Mutating a minibinder against a DUF72 protein

The target was a DUF72 domain-containing protein from Acidobacteriota, possibly a single domain of a longer chain. Its binding site combined loops and short helical stretches rich in aromatic side chains with a cluster of lysines and arginines.

Target sequence: MQIKKTEQSAGGLYVGTSGWAYASWKPEFYPKAVPAKKFLEHYATRLNSCEVNYTFRALPSATQLENWLAAVGAPEFRFSFKAPQGITHFKRLKDCGEVLEAFLSSLEPVRQAGKIGCVLFQLPPNFKSDVERLRDFLSLPAMKRAGQIAFEFRNASWFCDEVYAVLQEYGVAVCIAESDDLETPESFTAPFSCYRLRMAGGYADAAVTAFAERFAALSKKREVYVYFKHEDEPTGPLAAEQMLIEARAL

The binder had 67 residues and three helices, and started as: SEEEREALERRIREVQAEKAREAARALAEALGDSSEESISARAEENDYDFEDDEEVQELFHELSELL

Every structure, and the effect of every sequence change, was computed rather than measured. Each variant was built from the best design so far, the incumbent, and compared with it. Mutations always refer to the binder.

1. E9A, E51K and F60W together were predicted to bind far worse. The variant could not be placed reliably on the target, so only the old contacts offered clues. Binder E9 and F60 had both leaned on target F90, while E51 had formed salt bridges with target K82, R154, R196 and R198. A lysine among those positive charges was a plausible culprit, though it was not tested alone.

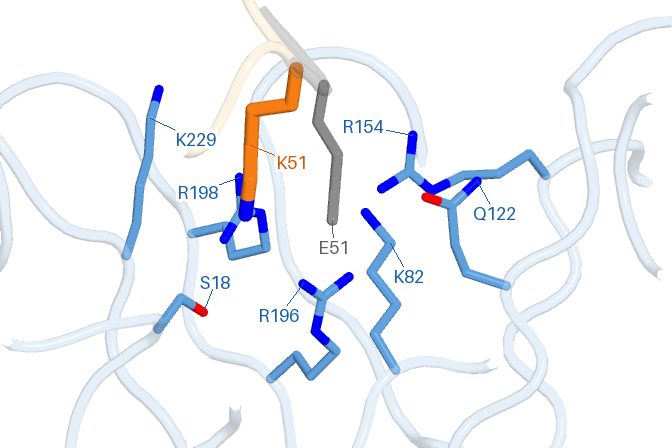
E51K near target K82, R154, R196 and R198, with the variant laid onto the earlier pose, the old side chain gray, the new one orange and target residues blue. These views use one predicted model apiece and draw its polar contacts as dashes; the text follows the consensus of the predictions, so the two can differ.

2. With L27Q, E44Q and F60T, computed binding went up. In helix 1, L27 had simply rested on target A23, whereas Q27 hydrogen-bonded to that residue's backbone and lay against target Y22. In helix 2, Q44 traded a backbone hydrogen bond to target Q64 for packing against Q64 and Y54. T60 gave up the phenylalanine's contacts with target F56, Q85, H89 and F90, so the gains elsewhere presumably outweighed any cost. This variant became the incumbent.

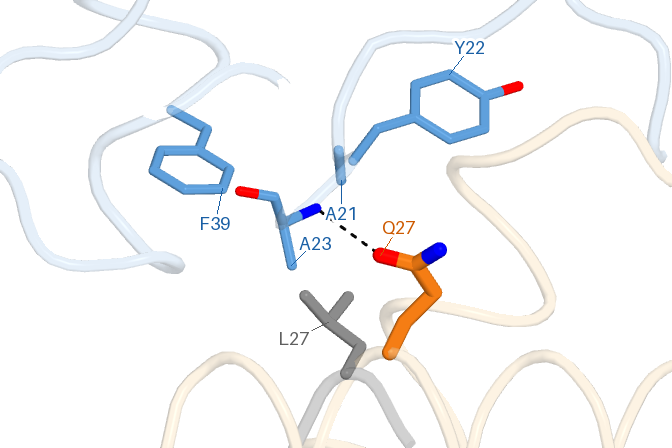
L27Q with target A21, Y22, A23 and F39.

3. Combining R13W, A30N, E45W and D47T made predicted binding much weaker. Binder E45 had lain against target W20 and A21, bonded backbone to backbone with W20, but W45 sat by target Y54 and Q64 instead. In the following binder loop, T47 lost the aspartate's backbone bond to target Y22. W13 reached more of the target and N30 made no lasting contact. The loosened hold on the target's W20–Y22 loop may have been the main cost.

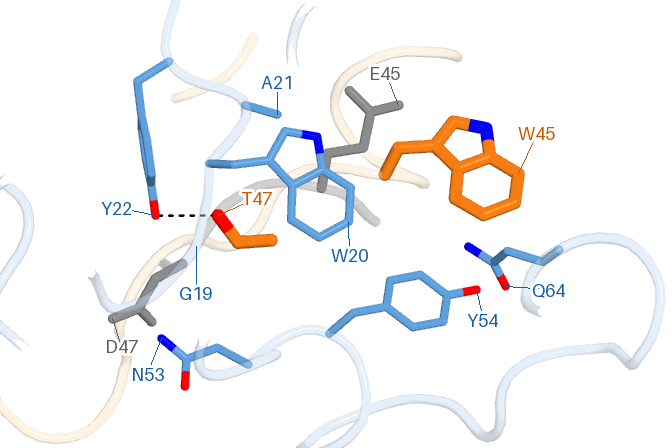
D47T and E45W with target W20, A21, Y22, N53, Y54 and Q64.

4. Q16M, E45D and N46S were predicted to impair binding severely. Binder M16 still touched target Q85, but methionine could not replace the glutamine's hydrogen bond to it. The shorter D45 left target W20 to bond with Q64, and S46 moved from target A21 and Y22 to R57. These shifts suggested that the end of helix 2 had been reseated.

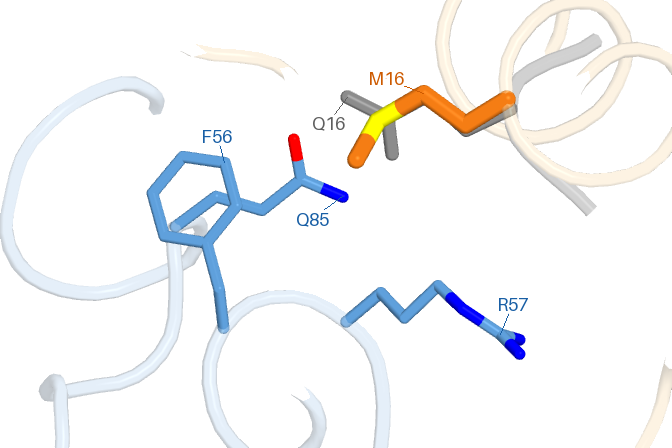
Q16M with target F56, R57 and Q85.

5. Computed binding fell sharply with E9L, R13E and E45D, and no dependable complex emerged. In the incumbent, binder E9 and R13 had both rested on target F90, and E45 had held target W20. E45D had now appeared in two poor variants, but the charge reversal at position 13 could also have contributed.

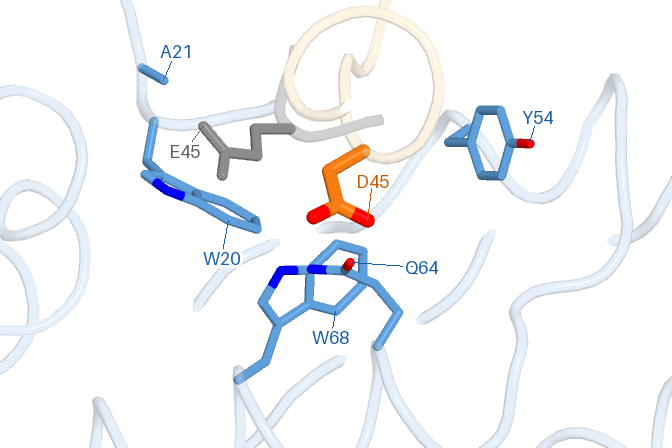
E45D near target W20, A21, Q64 and W68, with the variant laid onto the earlier pose.

6. The variant carrying E9M, R13K, A43Q and D47L was predicted to bind worse. Binder M9 stayed on target F90, but K13 only grazed it, and Q43 lost the backbone bond to target R57. L47 settled against target G19, W20 and W68, giving up the backbone bond to Y22, while binder E45 lost its own to W20. The new hydrophobic contact apparently did not make up for the disturbed backbone pairing.

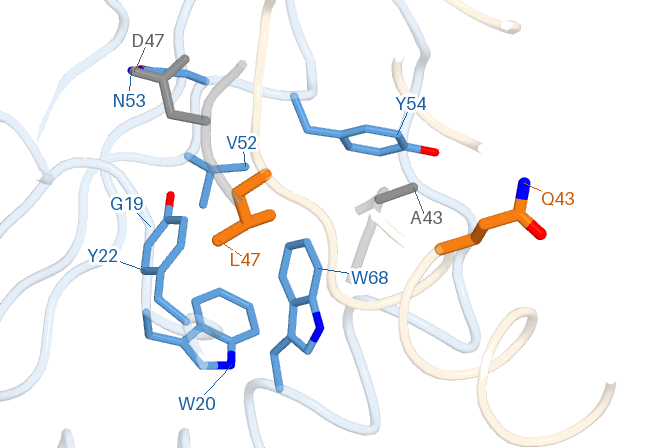
D47L and A43Q with target G19, W20, Y22, Y54 and W68.

7. Predicted binding was far weaker after Q27E, R42K and D47S. Binder E27 lost the hydrogen bond to the backbone of target A23, which made chemical sense: glutamine can donate to a carbonyl, and charged glutamate cannot. K42 gained a bond to the backbone of target A21. S47 kept the bond to target Y22 but left S18, N53 and H230, and binder Q44 came away from target Y54 and Q64.

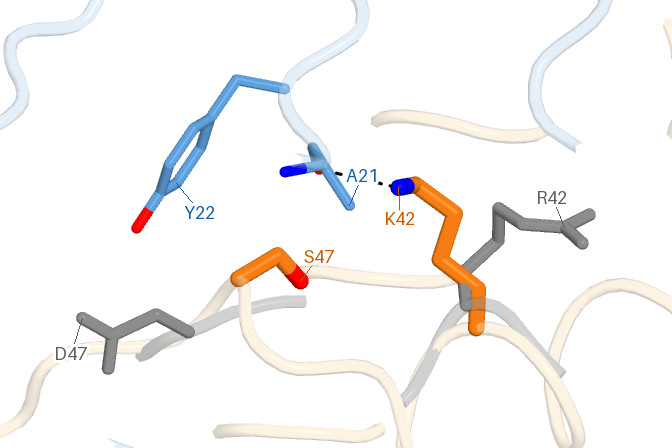
D47S and R42K with target A21 and Y22, the old binder laid onto the new pose.

8. E9M, R13Y, A20W and Q44L sent computed binding down steeply. Binder M9 and Y13 kept contact with target F90, and L44 stayed against target Y54 and Q64. W20, replacing a binder alanine that had only brushed target R57, reached N53, Y54 and R57 on the target. The contacts did not explain the drop, though they showed that touching more of the target was no guarantee.

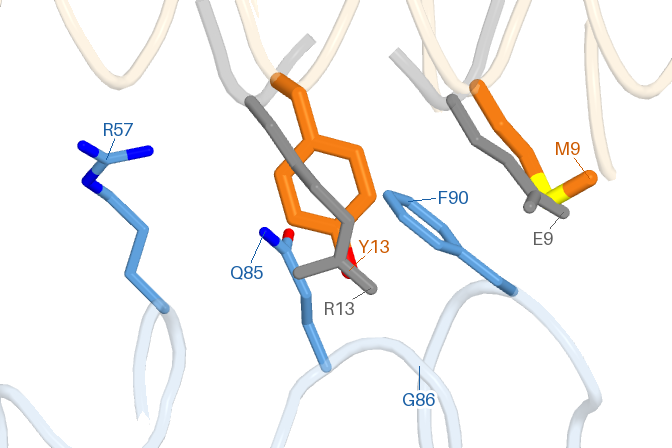
R13Y and E9M with target R57, Q85, G86 and F90.

9. A20K, Q44S and D47L were predicted to bind much worse, with no trustworthy placement on the target. Judging from the incumbent, K20 would have brought a positive charge close to target R57, and S44 may have been too short to cover target Y54 and Q64. Leucine at binder position 47 had already accompanied a rearranged loop contact in variant 6.

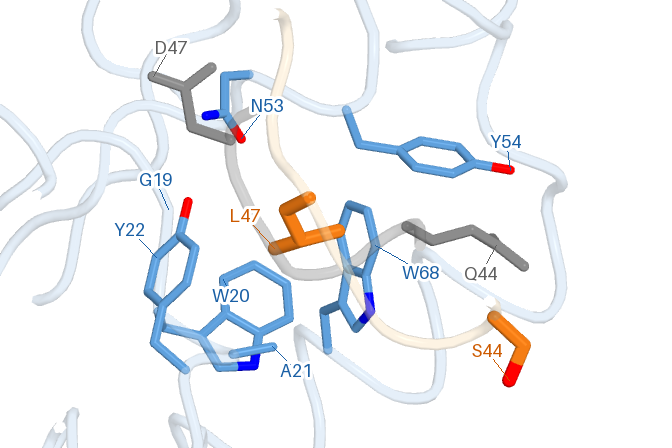
D47L and Q44S with target G19, W20, Y22, N53, Y54 and W68.

10. The set L31R, A43E and E45K was predicted to impair binding greatly. Binder L31 had sat against target A23 and F39, but R31 lost F39 and came close to target K26, a like charge. E43 lost the backbone bond to target R57, and K45 lost the one to target W20. Any of these charged substitutions could have unsettled the fit.

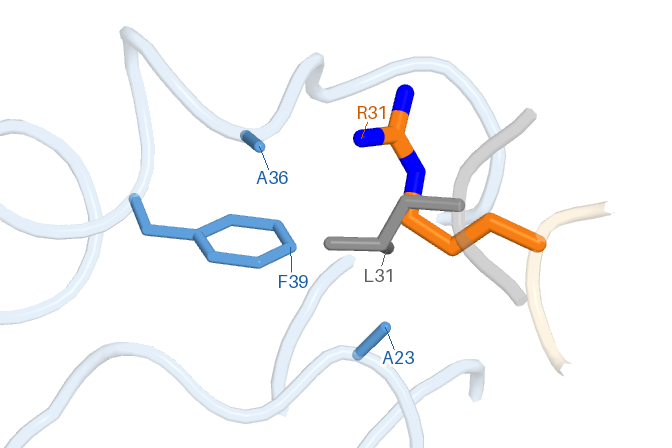
L31R with target A23, A36 and F39.

11. E22A, L31M, R42F and N46S were predicted to improve binding. Binder M31, flexible and uncharged, kept target A23 and F39 and extended to K26, P35 and A36. F42 covered target A21, A36 and F39, where arginine had made only glancing contact. S46 kept target Y22 but lost the bond to A21, and binder position 22 stayed off the interface. Binder E45 also gained bonds to target A21 and W68. Fuller coverage of the nonpolar patch was the likeliest explanation, and all four mutations entered the incumbent.

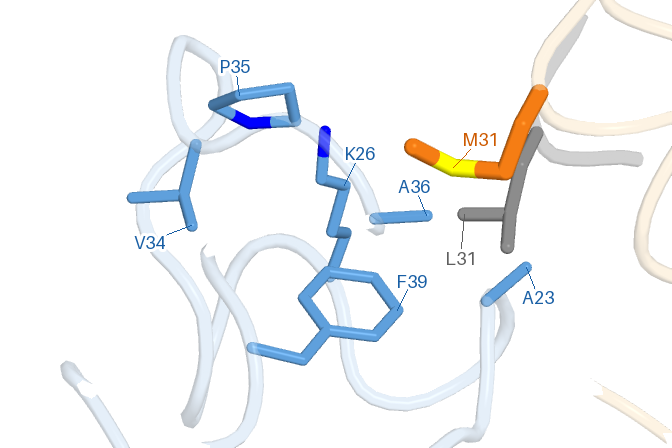
L31M with target A23, K26, P35, A36 and F39.

12. With A17E, Q27T and E45Q, predicted binding became much weaker. Binder E17 gained a salt bridge to target R57, but the shorter T27 lost the hydrogen bonds to the backbone of target A21 and A23. Q45 shifted from target W20 and A21 toward N67, and binder M31 slipped off target A23 and K26. The new ion pair seemed poor compensation for letting go of that loop.

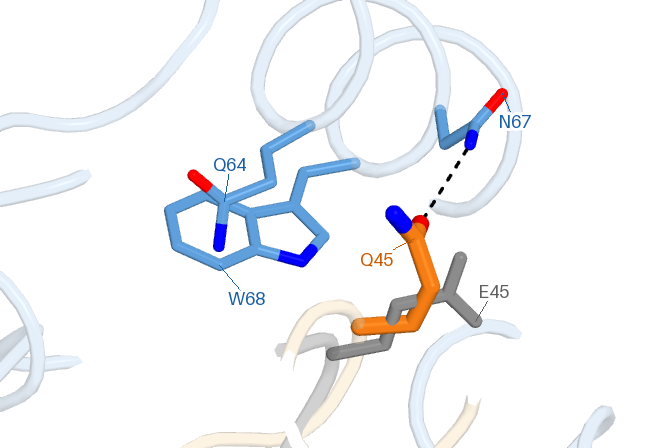
E45Q with target Q64, N67 and W68, the old binder laid onto the new pose.

13. Computed binding went down with A43D, E45I and L67D. Binder D43 replaced the backbone bond to target R57 with a salt bridge. I45 stayed against target W20 and A21 but lost the glutamate's hydrogen bonds, and the terminal D67 gave up the leucine's contact with target R92. Once again, pairing an acid with R57 did not offset the accompanying losses.

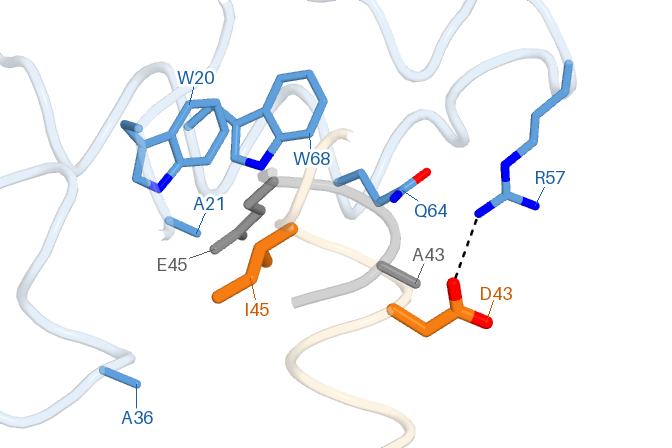
E45I and A43D with target W20, A21, R57, Q64 and W68.

14. A variant with Q44M, E45Y, D47Y and F50L was predicted to bind far worse. Much of the interface survived: binder M44 remained on target Y54 and Q64, and both tyrosines kept the backbone bonds at their positions. However, Y45 lacked the glutamate's bonds to target Q64 and W68, L50 lost target F56, and binder D52 lost its salt bridge to target K229. These changes did not clearly account for so large a fall.

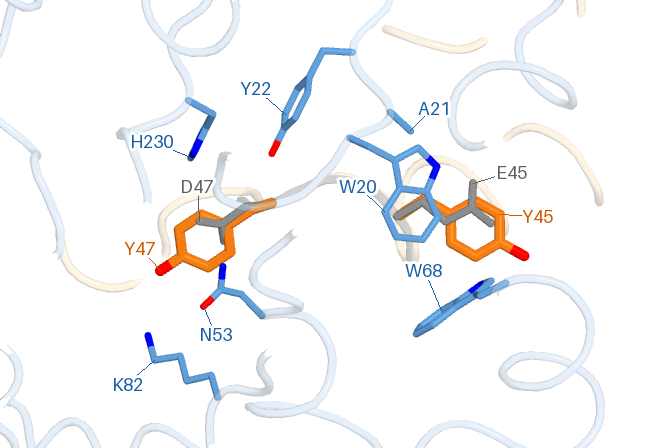
D47Y and E45Y with target W20, A21, Y22, N53, W68, K82 and H230.

15. Predicted binding was stronger with A43I, D47A and T60Y. Binder I43 kept the backbone bond to target R57 and added nonpolar contact with Y54. A47 stayed against target S18 and N53 and kept the backbone bond to Y22, so these contacts did not require the carboxylate. In helix 3, Y60 hydrogen-bonded to target Q85 and lay against H89, where threonine had made no lasting contact. No single mutation could be credited, and all three were kept.

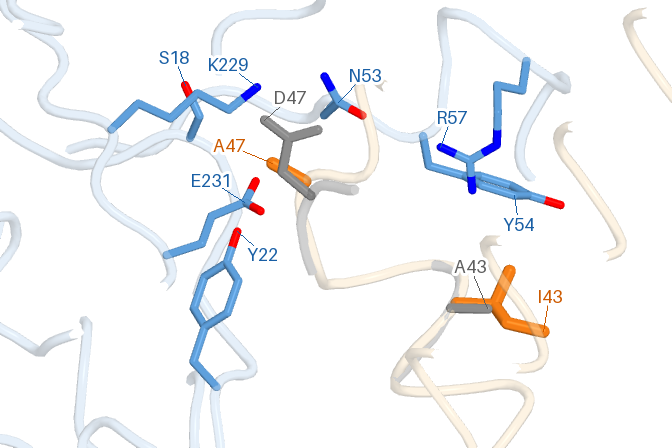
D47A and A43I with target S18, Y22, N53, Y54 and R57.

Variant 15 was the best design overall, with a confidently modelled interface and far stronger predicted binding than the start. It carried E22A, L27Q, L31M, R42F, A43I, E44Q, N46S, D47A and F60Y.

Final sequence: SEEEREALERRIREVQAEKARAAARAQAEAMGDSSEESISAFIQESAYDFEDDEEVQELYHELSELL

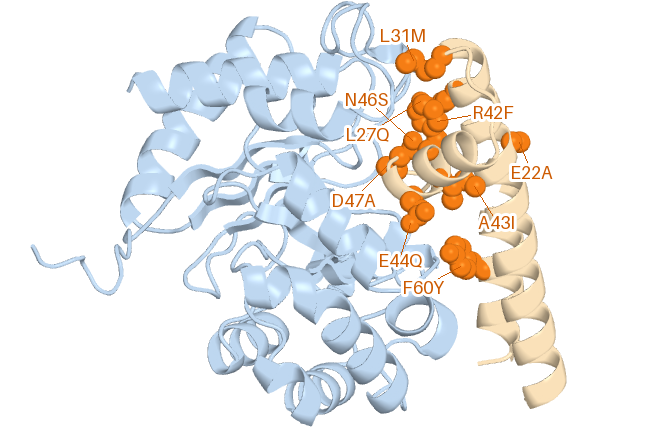
The final complex, with the target pale blue, the binder pale orange and side chains that differ from the start as orange spheres.

Because mutations always came in groups, what this target wants remained an inference. The predictions favored a binder that held the backbone of the target's W20–A23 loop, using a glutamine donor at position 27 and residues 45–47. Glutamate was preferred at 45, as every variant replacing it fared worse. At 47, alanine appeared in an improved design, whereas serine, threonine, leucine and tyrosine did not.

The predictions also favored nonpolar side chains, M31 and F42, over target A36 and F39, with I43 and Q44 against target Y54. Binder Q16 and Y60 supplied hydrogen bonds to target Q85, while E9, I12, R13 and L63 surrounded target F90. Acidic D49 and E51 suited the target's basic cluster. The changes to avoid were positive charges facing that cluster or target K26, and new salt bridges or bulky contacts gained at the expense of backbone hydrogen bonds.